A histidine on one strand of the target, a DUF2255 family protein from Actinoplanes, offers a binder both an aromatic face and a hydrogen-bonding edge. The surrounding site includes a proline, a tryptophan and several charged side chains. The starting design is a two-helix minibinder of 65 residues.

Target sequence: MASLLAYLRDTDTVLIEAGHHRTPIWAVEADGAGYIRSSHGTASAWYRRVSAEGRLSFVTPDGPVPVTVSLVEDDATRDAVDRAYEAKYGDQPRFLPLLVGPPARATTMRVVPVSPAGLVPPADGSR

Starting binder: MKTKEEKKEEIKDYYEGDFKDLISDLVMFIEEAKEDPKAAKDAKYQLKVLKELKEDFKKELEKLN

All structures and binding effects described here come from prediction, and none from laboratory measurement. Each variant makes one replacement in the reference, the best design up to that point.

## Variant 1: D21N

D21N merits attention because it is predicted to impair binding. On the binder's first helix, D21 lies against target H40 and hydrogen-bonds to S44 and the A45 backbone. The variant cannot be placed reliably, but the loss suggests that these bonds favor a charged carboxylate over a neutral amide.

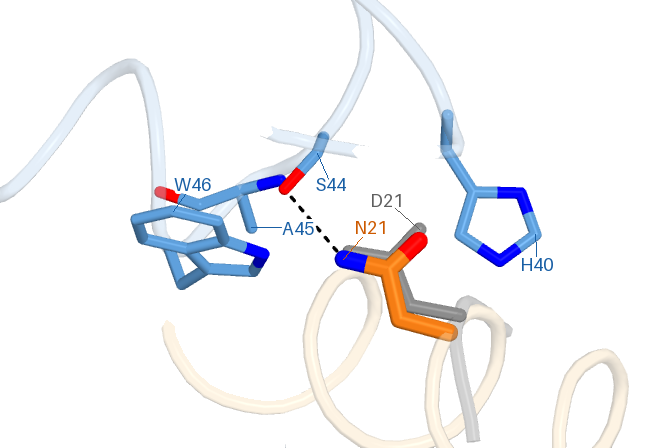
D21N near target H40, S44 and A45, with the old side chain gray, the new one orange and target residues blue. In every panel, a dashed line is a polar contact in that particular model; the text counts only contacts that most of the models share.

## Variant 2: E35G

The modeled complex suggests that E35G loosens binding relative to the reference. Binder E35, on the first helix, only grazes target R94, and the variant's pose is uncertain. Glycine may destabilize the helix as well as removing a favorable charge.

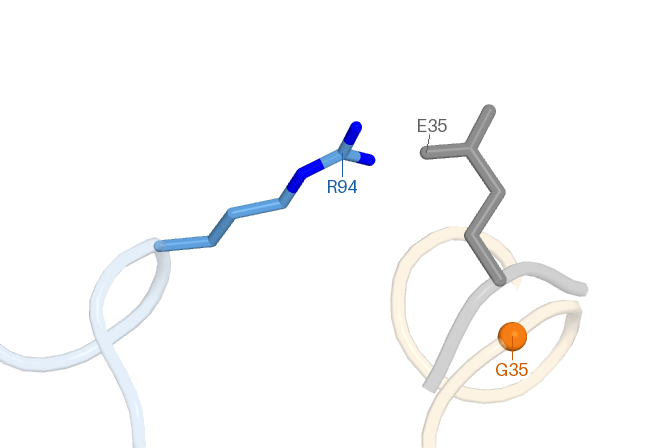
E35G near target R94, overlaid on the reference pose.

## Variant 3: Y45E

With the reference as the baseline, Y45E lowers predicted affinity. Y45, on the binder's second helix, rests against target T13 and P24. No dependable pose emerges with glutamate, which probably cannot substitute for a broad ring against proline.

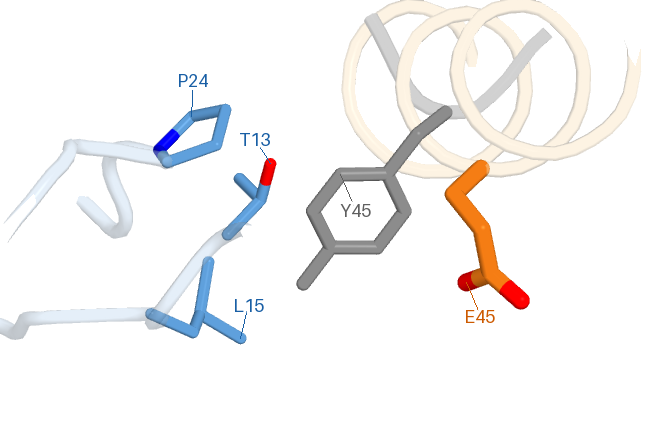
Y45E near target T13, L15 and P24.

## Variant 4: S24V

S24V is of interest because it impairs modeled binding. Binder S24 sits on the first helix, just within reach of target H40. The variant's placement is unresolved, and so light a contact explains little, although valine may be too bulky here.

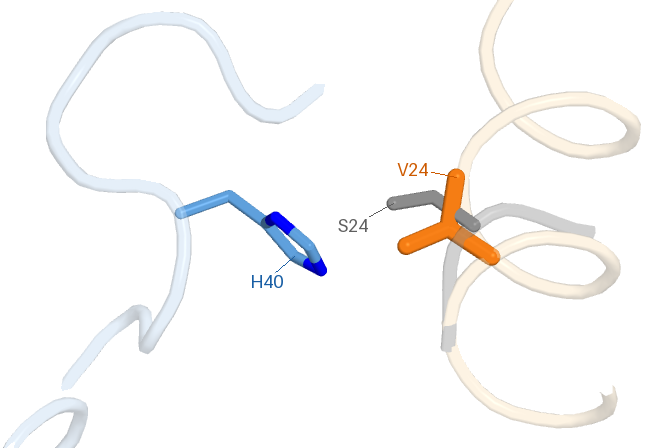
S24V beside target H40.

## Variant 5: F29V

Modeling suggests that F29V binds more loosely than the reference. F29 projects from the binder's first helix onto target W26 and F95. Valine gives no trustworthy pose and is probably too short to fill this aromatic patch.

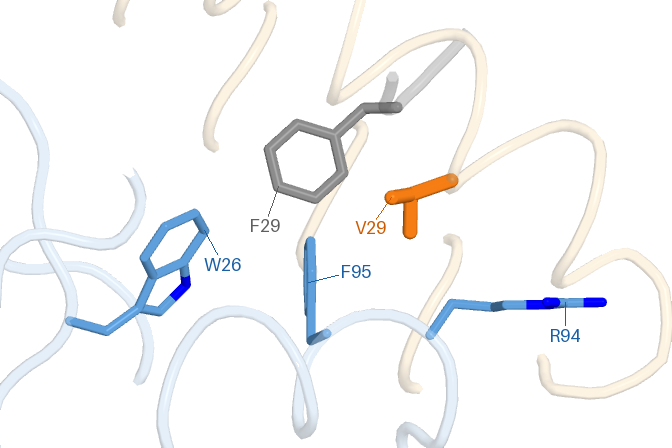
F29V near target W26, R94 and F95.

## Variant 6: D21Y

Against the reference, D21Y reduces expected affinity. Its binding geometry is uncertain, but tyrosine puts a large ring where the binder's aspartate bonds to target S44 and A45. Like asparagine, it lacks the negative charge, which may be the common cause.

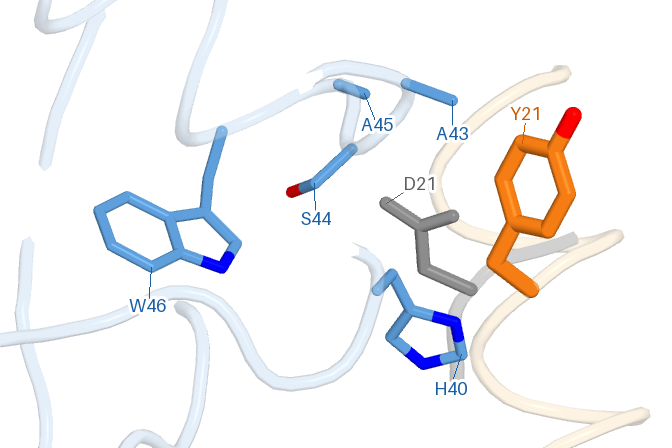
D21Y near target H40, S44 and A45, overlaid on the reference pose.

## Variant 7: Y15N

Y15N deserves a look because it severely impairs predicted binding. Y15, on the binder's first helix, leans on target H21, the strand histidine. Asparagine leaves the pose undetermined, plausibly because a short polar group cannot cover the histidine as a ring does.

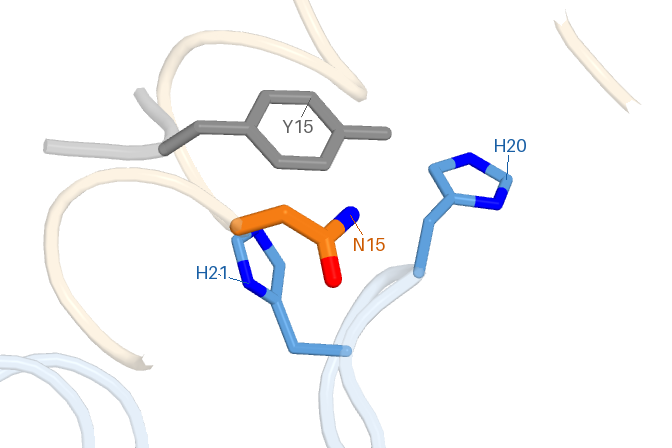
Y15N near target H20 and H21.

## Variant 8: Y15K

The prediction for Y15K is looser binding than the reference, again without a reliable pose. Lysine's long carbon chain might partly replace the tyrosine against target H21, which would fit a smaller loss than with asparagine. Neither supplies a flat aromatic surface.

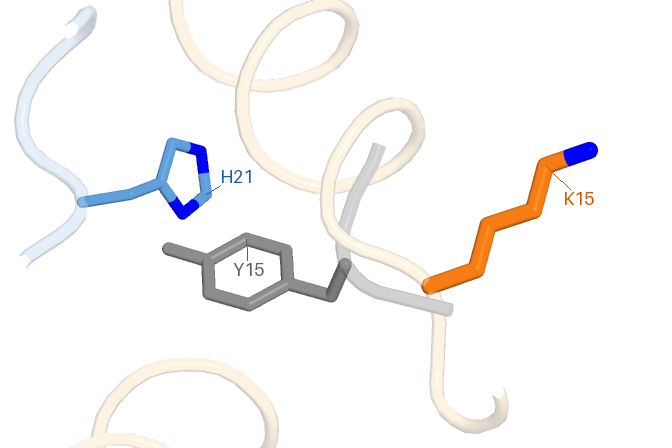
Y15K beside target H21.

## Variant 9: D18E

Taking the reference as the baseline, D18E lowers computed affinity. On the binder's first helix, D18 touches and hydrogen-bonds to target H21 while forming a salt bridge with R49. The variant's contacts are uncertain, but glutamate keeps the charge, so its extra length probably misaligns the carboxylate.

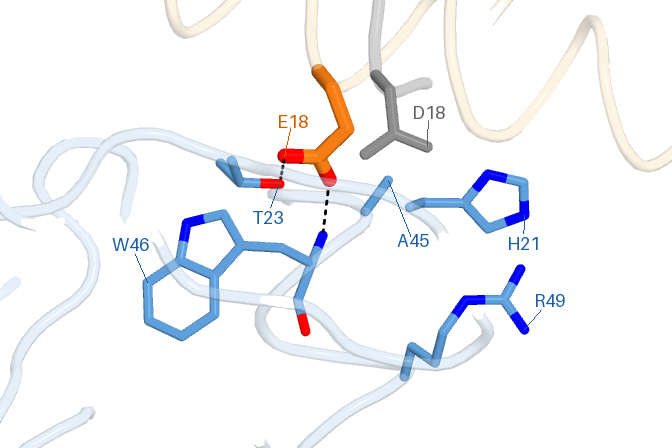
D18E near target H21 and R49.

## Variant 10: F29Y

F29Y is informative because it weakens predicted binding. The pose is unresolved, though the added hydroxyl may crowd target W26 and F95 or be buried without a partner. Together with the valine result, this suggests a need for a large, wholly nonpolar side chain.

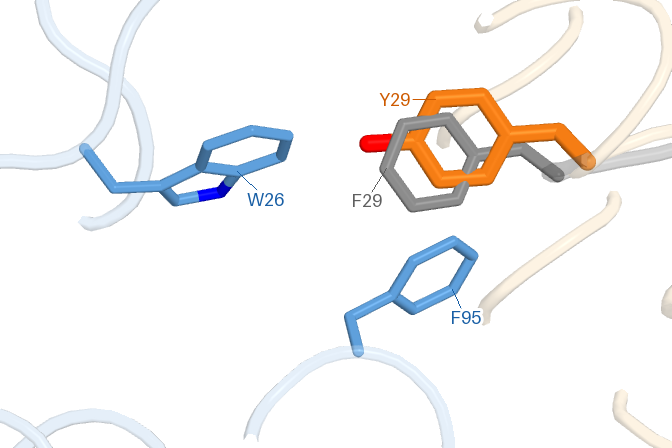
F29Y near target W26 and F95.

## Variant 11: L53M

The modeled complex suggests that L53M tightens binding relative to the reference. At this position on the binder's second helix, both leucine and methionine contact target H21, so the contacts alone do not explain the gain. The flexible, sulfur-containing chain may fit the ring better. This variant becomes the reference.

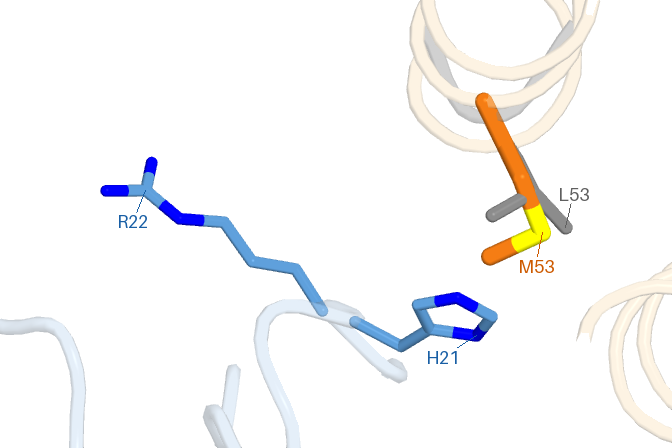
L53M near target H21 and R22.

## Variant 12: S24H

Measured against the new reference in the model, S24H lowers predicted affinity sharply. The binder's serine only brushes target H40, and histidine yields no credible pose. Since valine also fares poorly, the position may lack room for larger side chains.

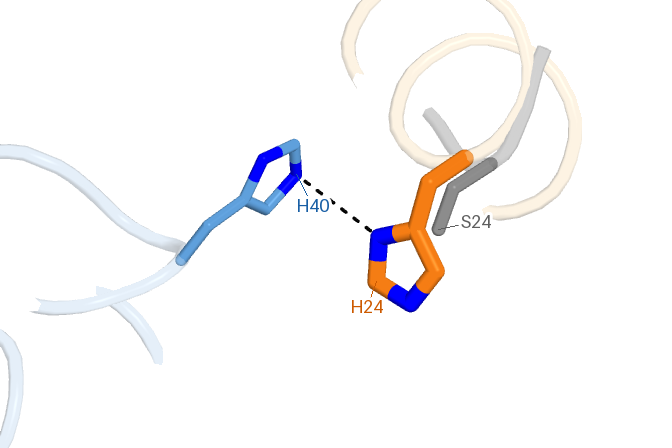
S24H beside target H40.

## Variant 13: Y45R

Y45R merits attention because it greatly impairs modeled binding. The binder's tyrosine covers target T13 and P24, whereas the arginine variant cannot be positioned with confidence. Both charges now do worse here, pointing to the lost ring as the likely cause.

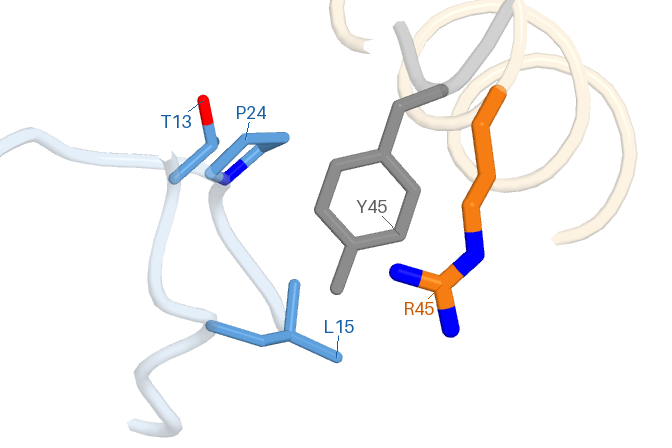
Y45R near target T13, L15 and P24, overlaid on the reference pose.

## Variant 14: D18Y

Modeling suggests that D18Y binds far more loosely than the reference. Tyrosine cannot form the salt bridge to target R49, and its bulk may disrupt the hydrogen bond to H21. This remains an inference because the variant's pose is unreliable.

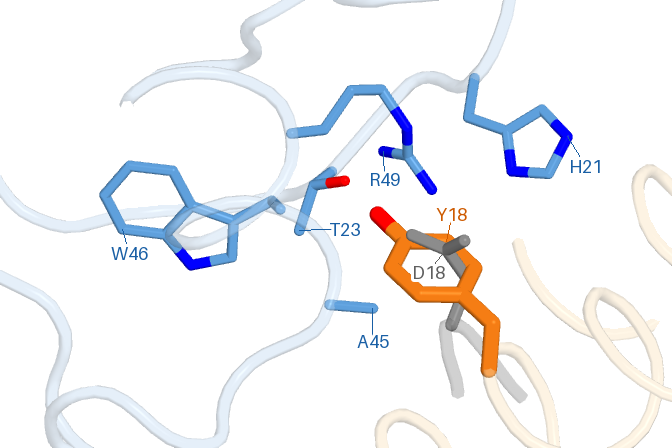
D18Y near target H21 and R49, overlaid on the reference pose.

## Variant 15: L22F

With the reference as the baseline, L22F lowers expected affinity by a wide margin. L22, on the binder's first helix, meets target P24, as do Y45, Q46 and V49 from its second helix. No settled pose emerges, and phenylalanine may overfill this shared space.

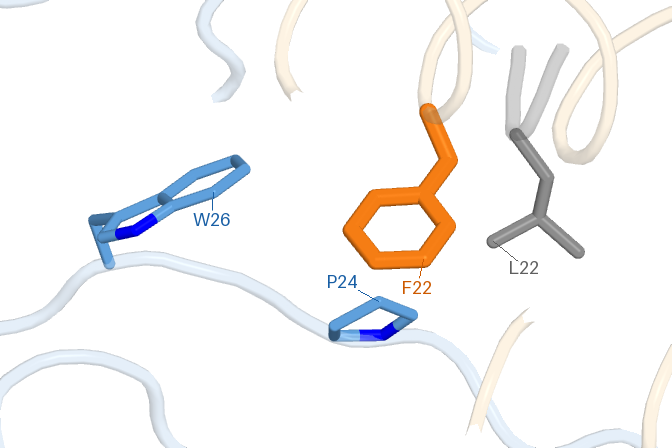
L22F near target P24 and W26.

## Variant 16: D42N

D42N is of interest because it improves predicted binding. D42, on the binder's second helix, hydrogen-bonds to target T13 in the reference, whereas N42 makes only faint contact with target D12, T13 and Q92. Those contacts do not account for the gain, but removing a negative charge near D12 may relieve repulsion. The reference now carries L53M and D42N.

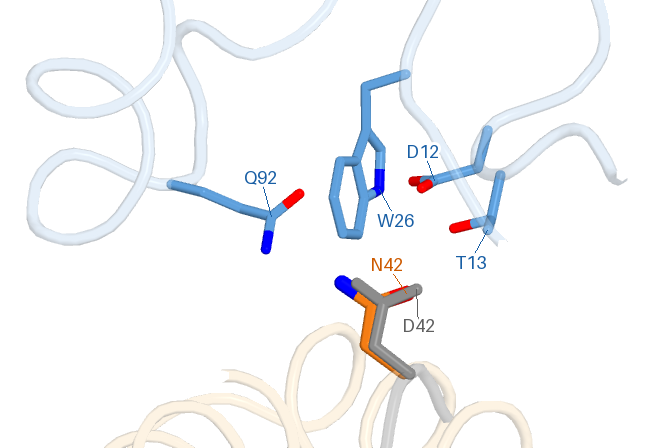
D42N near target D12, T13 and Q92.

## Variant 17: Y45L

The prediction for Y45L is much looser binding than the reference, with an uncertain pose. Leucine is uncharged and hydrophobic, yet it too is a poor substitute for the binder's tyrosine. Target T13 and P24 seem to favor the ring's shape and reach.

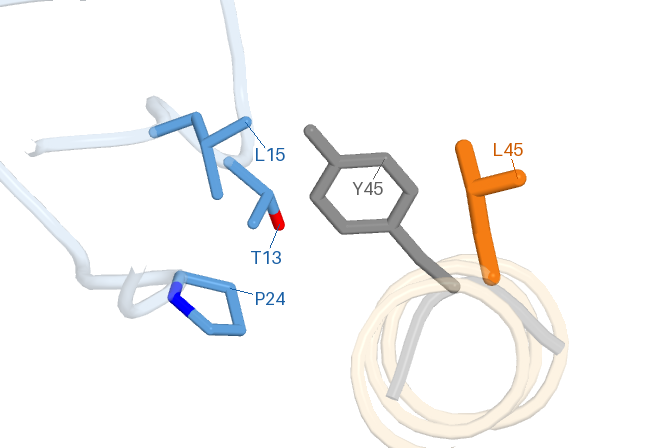
Y45L near target T13, L15 and P24.

## Variant 18: E32Q

Relative to the reference, E32Q raises computed affinity. Both side chains extend from the binder's first helix to lie against target R94, and the glutamate makes no salt bridge there. Elsewhere, binder K38 loses a hydrogen bond to target Q92. These changes leave the gain unexplained, though a neutral amide may be easier to bury. E32Q is carried forward into the reference.

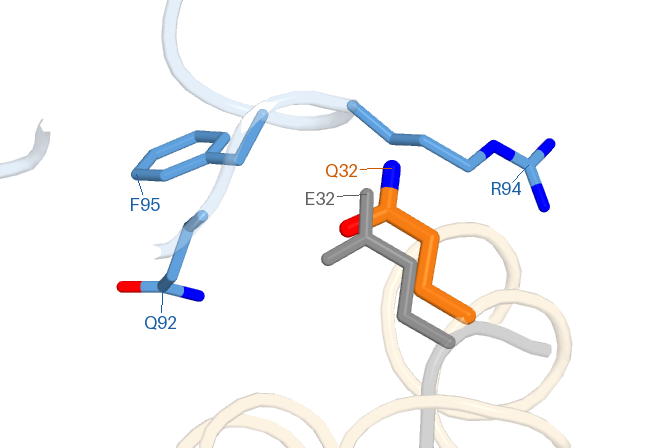
E32Q near target Q92, R94 and F95.

## Variant 19: D18L

D18L deserves a look because it impairs predicted binding. Leucine contacts target H21, A45 and W46 but gives up the aspartate's hydrogen bond to H21 and salt bridge to R49.

Neighboring contacts also shift. Binder Y14 gains contact with target A45 but loses its hydrogen bond to the G19 backbone. Binder D21 trades its bond to the A45 backbone for a backbone hydrogen bond with target H40, and binder M53 leaves target H21. The new packing apparently cannot offset these losses. As with glutamate and tyrosine, the position seems to favor a short, precisely placed carboxylate.

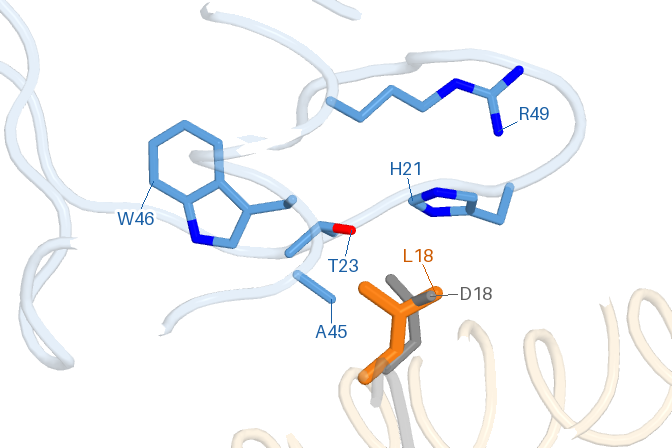
D18L near target H21, A45, W46 and R49.

## What the predictions favor

The best design combines L53M, D42N and E32Q. It is predicted to bind far better than the starting design, and its interface is modeled with confidence.

Final binder: MKTKEEKKEEIKDYYEGDFKDLISDLVMFIEQAKEDPKAAKNAKYQLKVLKEMKEDFKKELEKLN

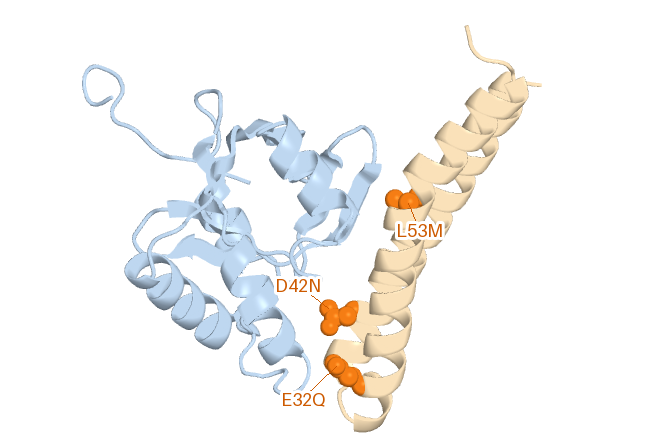
The final complex, with the target pale blue, the binder pale orange and side chains that differ from the start as orange spheres.

The predictions favor aspartates at binder positions 18 and 21, the first engaging target H21 and R49, the second H40, S44 and the A45 backbone. They favor binder Y15 and M53 against target H21, binder L22 and Y45 against target P24, and binder F29 against target W26 and F95.

Neutral amides do better than acids at binder positions 32 and 42. In the final model, Q32 lies against target R94 while binder E35 forms the salt bridge to it, and N42 hydrogen-bonds to target Q92. Binder Y14, D25, M28, K38, Q46 and V49 also make contacts, but no variant tests their importance.

The changes to avoid in the binder are altering the length or charge of D18, neutralizing D21, removing the rings of Y15 or Y45, shrinking F29 or adding a hydroxyl to it, enlarging L22 or S24, and placing glycine at position 35.